The site on this DUF3127 domain-containing protein poses a mixed chemical problem. Its strands display tryptophan and tyrosine rings among acidic and basic side chains, so a binder has to cover nonpolar surface while accommodating the charges beside it. Structures and outcomes here are all computed, and none comes from measurement.

Target sequence: MALEIEGILQQVLPEVNGTSKTGNPWVKQDFVIETTEDQYPKKVNFSLWGDKVADFKQYTTGDKIKVSFNLESREYNGRWYTEARAWKVELVDNNGFVGGAGNQSSDIPSIPASPLLPSDNGTDDLPF

Starting helical minibinder: SEEELMREADQEIARMIFLAEILAEDYGPDMTPAELEELRDYYADMMAVASNRNLSPREKLAEARRIFREFDRWSKRALARIERLRARRRRSQ

Predicted structure:
């Protein structure tokens, strides 16, 4: 069964990109939604990778979107870590129709990532 | 099938990226600049595999497995050094 959740796009974190040593580009986009289907709304962070990031640029904060994702946890040194990796995003309008067209905004908020590691050089936008 | 290969490649990629992020969070403060650069290089290499539209599913899986194997060997050496550092710090108290 596919995992899906609807919510209001609350935050679009800065796009992270770079180039491998062999010159191959990469890109990652994190974003946060606030759920609309719970009595107590919750915030959920998702990551998109690669070619799906270009499609995400059509969305802006305030949009109601449906996110299809993979949820996986891994244990490392006695701690459990969980990731939510998005693989599809769709616009949900006030009528409940899913659409990906016509929602353009120059006011995409950019909030600097708060990496736990220092960035020593003017290198690629790595999260560490 | 090609769908299974792509799914398997995506899983290998996600697994290594997740481990790299965990290592950066938990062990990054004790890494040398060279170790941190190596960690960033592995991360970039695997993310580039994820972003490369020119790889067939079989090629993507092969590349993901190769990078993950190299990362695993490297990370074990880095963590062994860090564990020795942490043990020394405990003795100095």
């Amino acid at each position: 069964m596919a995992l899906e959740i609807e919510g209001i796009l609350q935050q679009v974190l800065p796009e992270v990109n770079g180039t491998s040593k062999t010159g191959n580009p990469w890109v990652k986009q994190d974003f946060v939604i606030e759920t609309t289907e719970d009595q107590y709304p919750k915030k959920v962070n998702f990551s998109l990778w690669g070619d799906k990031v270009a499609d995400f640029k059509q969305y802006t904060t305030g949009d109601k979107i449906k996110v299809s994702f993979n949820l996986e946890s891994r244990e490392y040194n006695g701690r459990w870590y969980t990731e939510a990796r998005a693989w599809k995003v769709e616009l949900v309008d006030n009528n409940g129709f899913v659409g990906g067209a016509g929602n353009q905004s120059s006011d995409i908020p950019s909030i600097p990532a708060s990496p736990l590691l220092p960035s020593d050089n003017g290198t690629d936008d790595l999260p560490f | 099938s090609e769908e299974e290969l792509m799914r398997e490649a995506d899983q290998e990629i996600a697994r290594m990226i997740f481990l790299a992020e965990i290592l950066a969070e938990d062990y990054g403060p004790d890494m040398t600049p060279a170790e941190l650069e190596e960690l960033r290089d592995y991360y970039a290499d695997m993310m580039a595999v994820a972003s490369n539209r020119n790889l067939s599913p079989r090629e993507k899986l092969a590349e993901a497995r190769r990078i993950f194997r190299e990362f695993d060997r490297w990370s074990k050496r880095a963590l062994a050094r860090i564990e020795r550092l942490r043990a020394r710090r405990r003795r100095s108290q």

Each variant is compared with the template, the best design so far. Target residues are labelled as such, and all others belong to the binder.

## Variant 1: R15D/L79A

R15 in helix 1 rests against target R74, a like charge, while L79 in helix 3 grazes target Y76. Introduced into the starting design, R15D/L79A produces a large predicted gain in binding and becomes the template. D15 forms a salt bridge and a backbone hydrogen bond with target R74, despite sitting near target E72. A79 still grazes the tyrosine. Turning repulsion into attraction is the likely reason, although neither edit is tested alone.

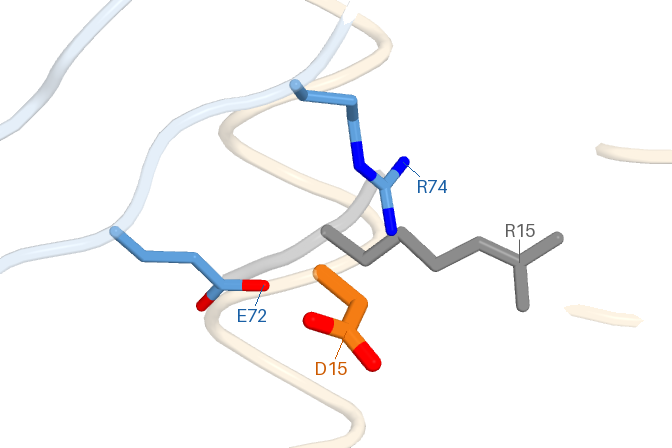
R15D beside target E72 and R74, with the old side chain gray, the new one orange and target residues blue. Each close-up shows one of several predicted models, with close polar atoms joined by dashes; only those that persist from model to model count as bonds in the text.

## Variant 2: F18R

F18 in helix 1 lies across target S73, R74, Y81, T82 and E83. For the F18R variant, predicted affinity falls far below the template's. R18 forms a salt bridge with target E83 but leaves the rest of the patch. The ion pair apparently cannot repay the lost packing, and target R74 may repel the added charge.

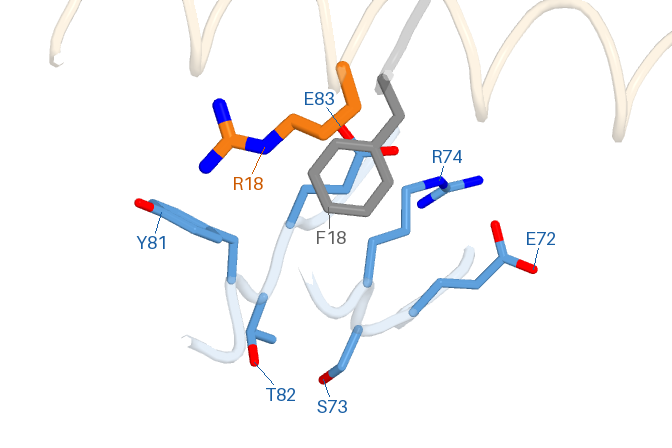
F18R with target E72, S73, R74, Y81, T82 and E83.

## Variant 3: A24G

A24 in helix 1 sets its methyl group against F128, the target's last residue. The predicted verdict on A24G is an impaired binder. G24 only brushes target P127 and F128, and Y43 loses target P127. Glycine removes nonpolar surface and tends to destabilize helices, and either effect could contribute.

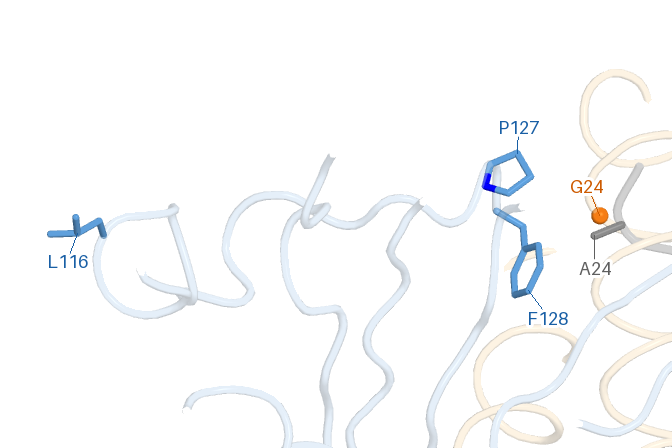
A24G with target L116, P127 and F128.

## Variant 4: F18M

F18M replaces the ring covering target S73, R74, Y81, T82 and E83. On evaluation, this binder is predicted to bind more strongly than the template, and the edit is kept. M18 holds most of the patch, trading target T82 for E72. L19 also gains target R74, and A50 gains target W49. A flexible thioether probably follows this uneven surface better than a rigid phenyl ring.

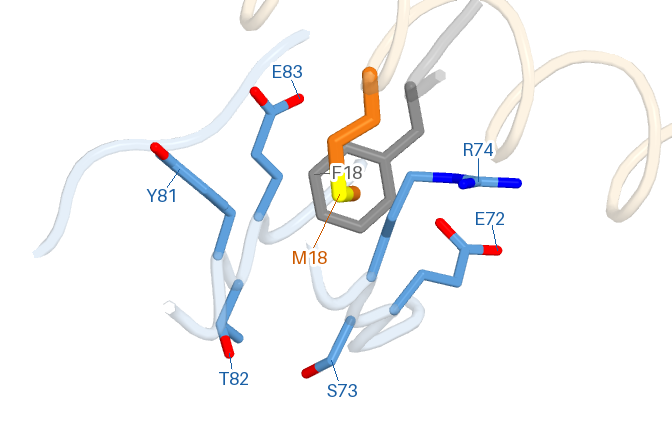
F18M with target E72, S73, R74, Y81, T82 and E83.

## Variant 5: Y43W

Y43 in helix 2 touches target W26, L126 and F128. With Y43W, the binder is expected to grip the target less well. W43 keeps these partners and adds target P127, while A44 reaches target S20. The contacts do not explain the loss.

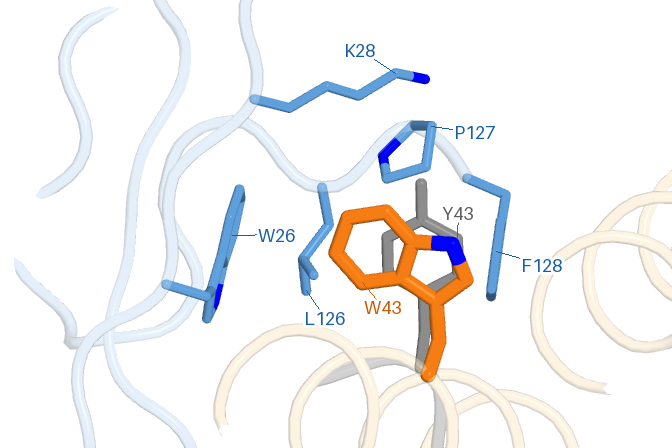
Y43W with target W26, K28, L126, P127 and F128.

## Variant 6: L23F

L23 in helix 1 leans on target Y76. Relative to the template, L23F probably binds worse, as modelled. F23 makes only glancing contact with that tyrosine, and Y27 loses it as D26 gains it. The stiffer, bulkier side chain may fit poorly among the residues surrounding the target ring.

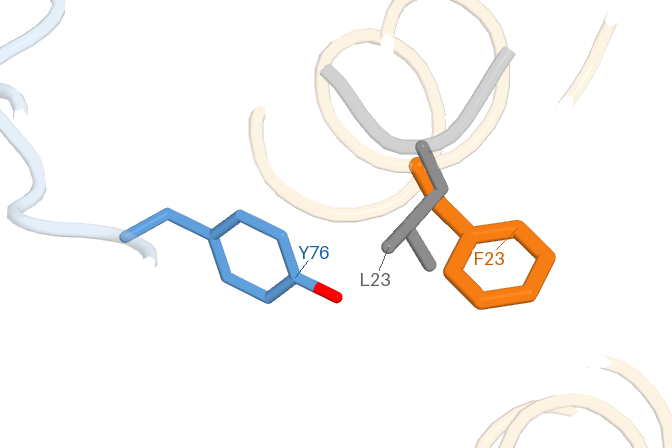
L23F beside target Y76.

## Variant 7: M18W

M18 spans target E72, S73, R74, Y81 and E83. Introduced into the template, M18W produces a large loss in computed binding. W18 no longer reaches target Y81, and the L19 and A50 contacts that arrived with methionine disappear, although Q11 gains a hydrogen bond to target E72. The indole seems too large to let its neighbors settle.

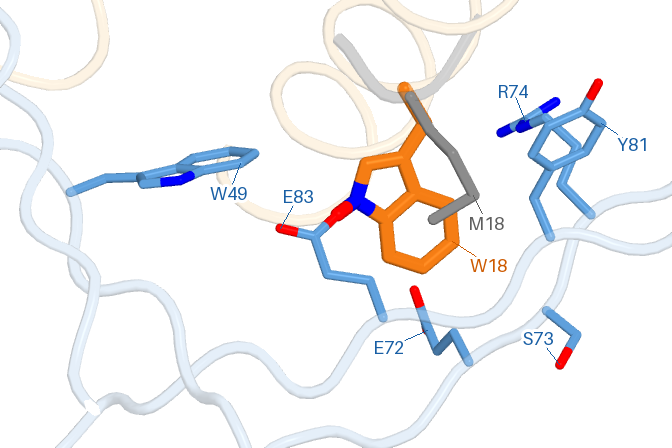
M18W with target W49, E72, S73, R74, Y81 and E83.

## Variant 8: S51Q

S51 in helix 2 touches only target W26. For the S51Q variant, predicted affinity rises, making it the new template. Q51 retains that contact, adds target G50 and hydrogen-bonds to the backbone of target V27. Elsewhere, D45 bonds to the backbone of target K21. Glutamine's length probably brings a polar group to a stretch of main chain beyond serine's reach.

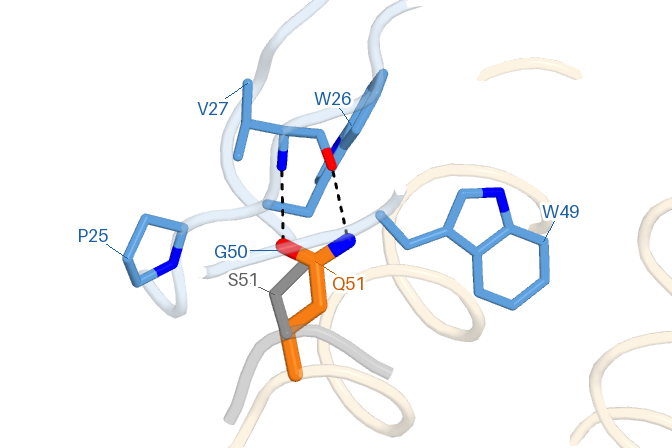
S51Q with target P25, W26, V27, W49 and G50.

## Variant 9: D26V

D26 in helix 1 hydrogen-bonds to target Y81. The computed verdict on D26V is an equivalent binder, so the template stays. V26 gives up the bond and rests against target Y76. The nonpolar contact may roughly offset the polar one it replaces.

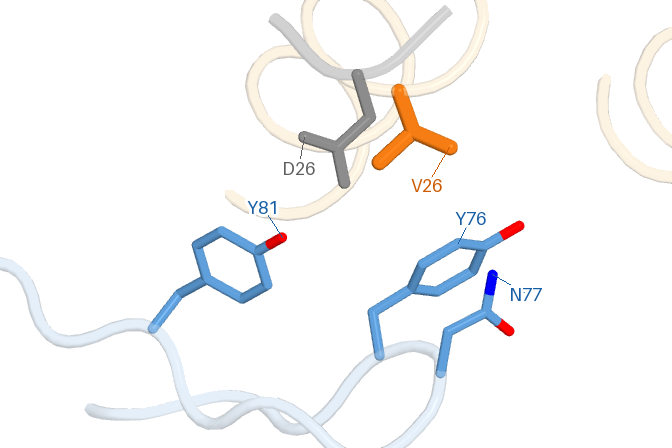
D26V with target Y76, N77 and Y81.

## Variant 10: A44D

A44 in helix 2 sits against target W26. Once evaluated, A44D is predicted to bind more strongly than the template and is carried forward. D44 keeps the packing, reaches target T19 and hydrogen-bonds to target W26, while Y43 loses target L126. Tryptophan offers a ring NH as well as a nonpolar face, which may explain why a short acceptor suits this position.

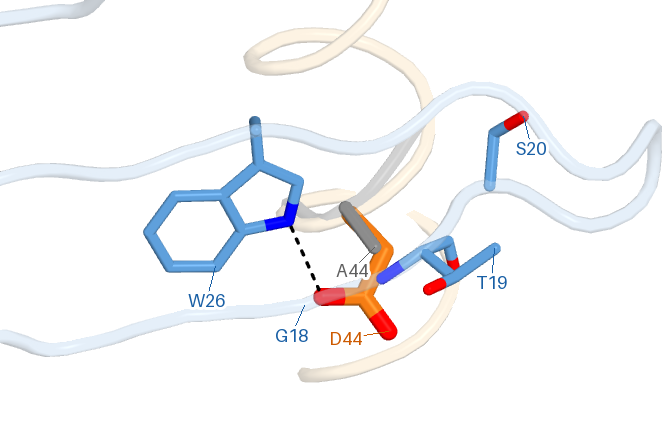
A44D with target G18, T19, S20 and W26.

## Variant 11: A48Y

A48 in helix 2 contacts target N24. With A48Y, the modelled grip on the target is worse. Y48 adds target S20, but I13 loses target W49 and M18 loses target T82. Accommodating a large ring here may shift helix 1, at a cost that new contacts along helix 2 do not cover.

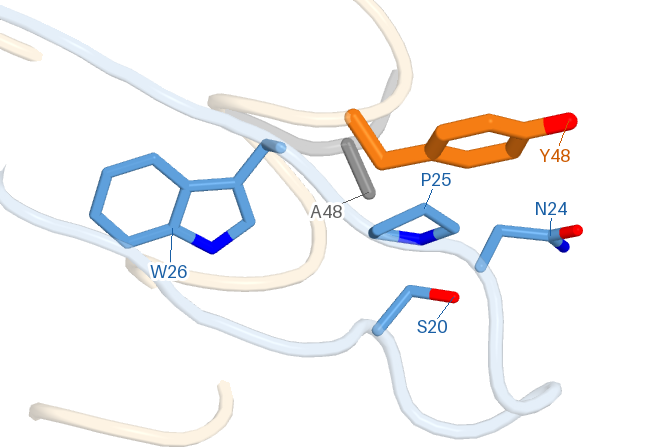
A48Y with target S20, N24, P25 and W26.

## Variant 12: Y43L

In the current template, Y43 lies against target W26 and hydrogen-bonds to target K28. The prediction is that Y43L probably binds worse. L43 loses both partners and touches target L126 and F128 instead. I17 also loses target W49, and Y27 loses target Y76. Since tryptophan falls short too, tyrosine's combination of ring size and hydroxyl appears to matter.

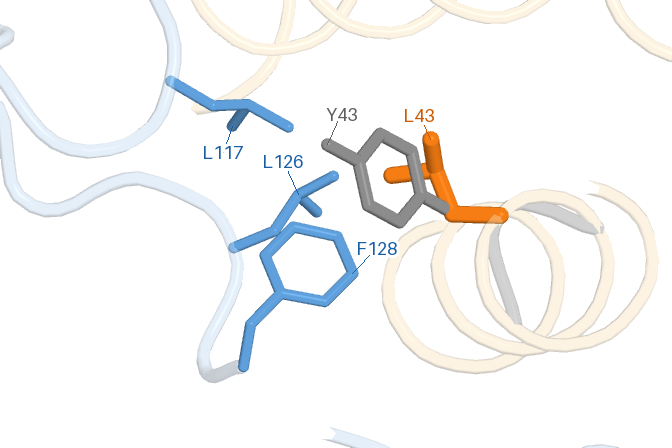
Y43L with target L117, L126 and F128, the old binder overlaid on the new pose.

## Variant 13: I22L/Q51Y

I22 in helix 1 touches target Y76 and Y81. Q51 touches target W26 and G50 and bonds to the backbone of target V27. Introduced into the template, I22L/Q51Y produces a large predicted loss in binding. Both positions keep their partners. L22 adds target R74 and L116, while Y51 adds packing with target V27 and W49 and a bond to the backbone of target G50. Y27 loses target Y76, but the contacts do not explain so steep a fall, and neither edit can be singled out.

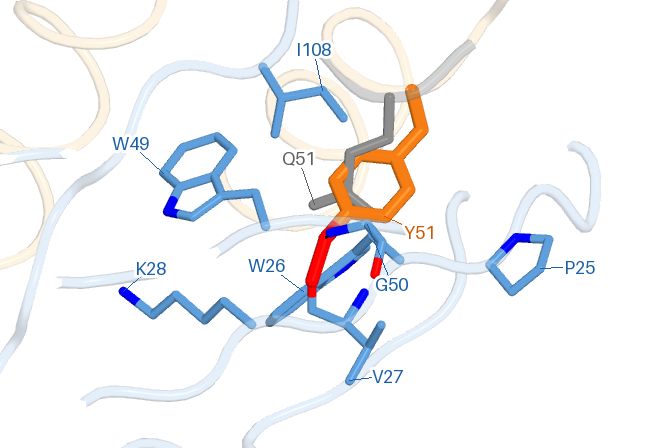
Q51Y with target W26, V27, W49 and G50, the old binder overlaid on the new pose.

## Variant 14: L23K

L23K places a charge where leucine meets target Y76. For this variant, predicted affinity stays level, and leucine is retained. K23 still lies against the tyrosine, which gains D26 as a partner and loses Y27. Lysine's flexible methylene chain can probably stand in for leucine in a way that phenylalanine cannot.

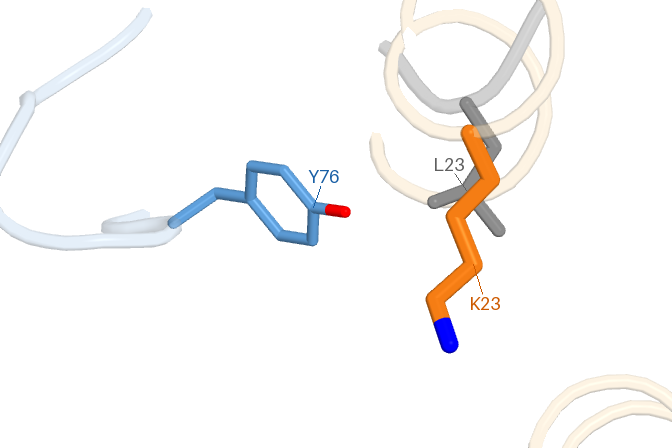
L23K beside target Y76.

## Variant 15: L19F/D44S

L19 in helix 1 touches target R74 and Y76, while D44 touches target T19 and hydrogen-bonds to target W26. The predicted verdict on L19F/D44S is an impaired binder. F19 keeps the same partners. S44 preserves the hydrogen bond but loses target T19, and M18 loses target T82. Serine's shorter reach, its missing charge or phenylalanine's bulk could each be responsible.

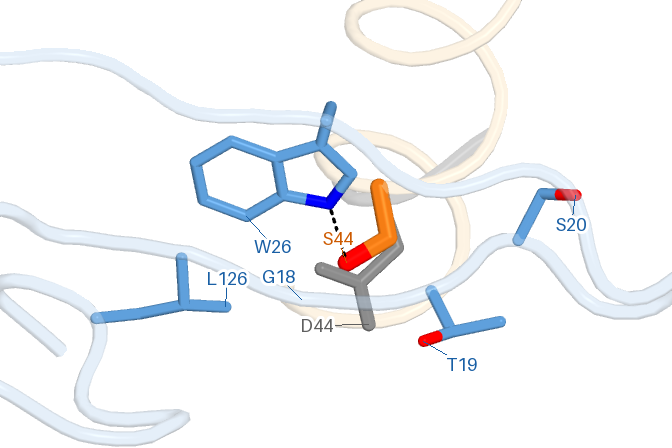
D44S with target G18, T19, S20, W26 and L126.

## Variant 16: M18H

M18 now covers target E72, S73, R74, Y81, T82 and E83. On evaluation, M18H is expected to bind about as strongly as the template, which keeps methionine. H18 loses target E72 and S73 but hydrogen-bonds to target R74. A compact, probably neutral ring seems to fit, with the polar bond making up for reduced packing.

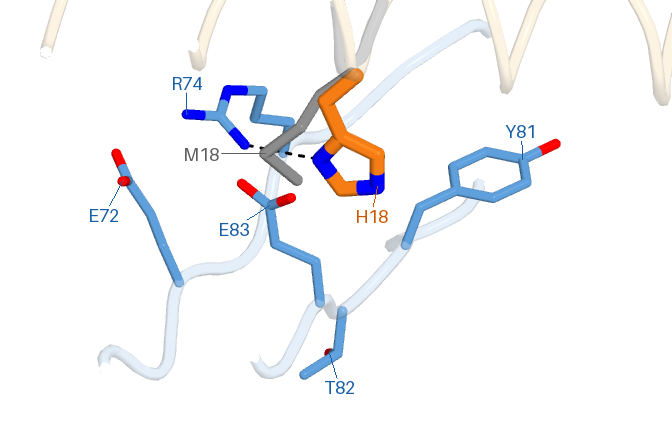
M18H with target E72, R74, Y81, T82 and E83, the old binder overlaid on the new pose.

## Variant 17: Q51F/A79G

Q51 contacts target W26 and G50 and bonds to the backbone of target V27, while A79 skims target Y76. With Q51F/A79G, the binder is predicted to grip the target less well. F51 adds target W49 but lacks the hydrogen bond, and G79 has no lasting contact. The lost bond or a less stable helix 3 could contribute, though the tyrosine variant shows that keeping this bond is no guarantee.

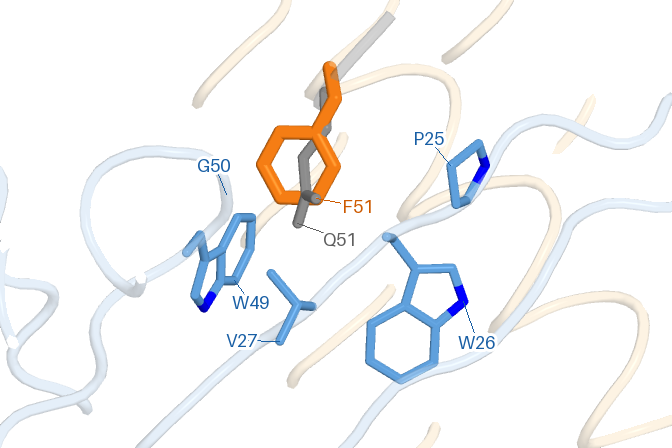
Q51F with target P25, W26, V27, W49 and G50.

## The resulting design

The best design is variant 10, which carries R15D/F18M/A44D/S51Q/L79A. It is predicted to bind far better than the start, and its interface is modelled with confidence.

Final sequence: SEEELMREADQEIADMIMLAEILAEDYGPDMTPAELEELRDYYDDMMAVAQNRNLSPREKLAEARRIFREFDRWSKRAAARIERLRARRRRSQ

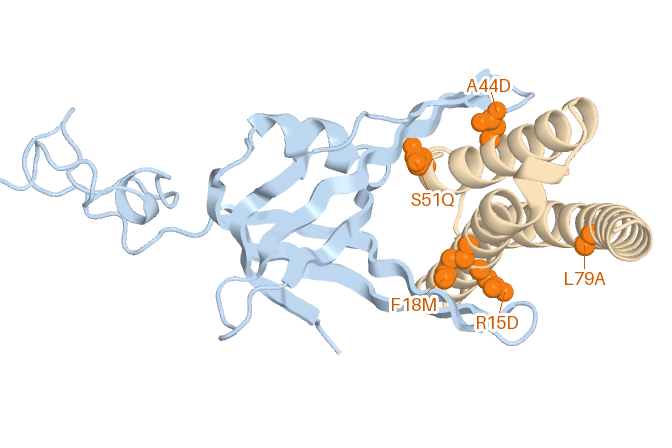
The final complex, with the target pale blue, the binder pale orange and side chains that differ from the start as orange spheres.

## What this target wants

Along helix 1, the predictions favor an acid at position 15 facing target R74, though that edit is only seen together with L79A. Position 18 does best with a moderately sized side chain, methionine or histidine. L19, I22, L23 and Y27 surround target Y76, with lysine tolerated at 23 and valine nearby at 26. I13, I17, M47 and A50 cover target W49, while E21, D41 and R53 form salt bridges with target K28, K21 and D51, respectively. Neither of these last two groups is tested by an edit.

Along helix 2, the predictions favor side chains that both pack around target W26 and make hydrogen bonds: tyrosine at 43, aspartate at 44 and glutamine at 51.

They disfavor arginine or tryptophan at 18, phenylalanine at 23, glycine at 24, leucine or tryptophan at 43 and tyrosine at 48. Aromatics at 19 and 51 are suspect on the evidence of paired edits only. Overall, predicted binding benefits from matched charges and well-placed hydrogen bonds, and tends to suffer from added aromatic bulk even when it brings new contacts.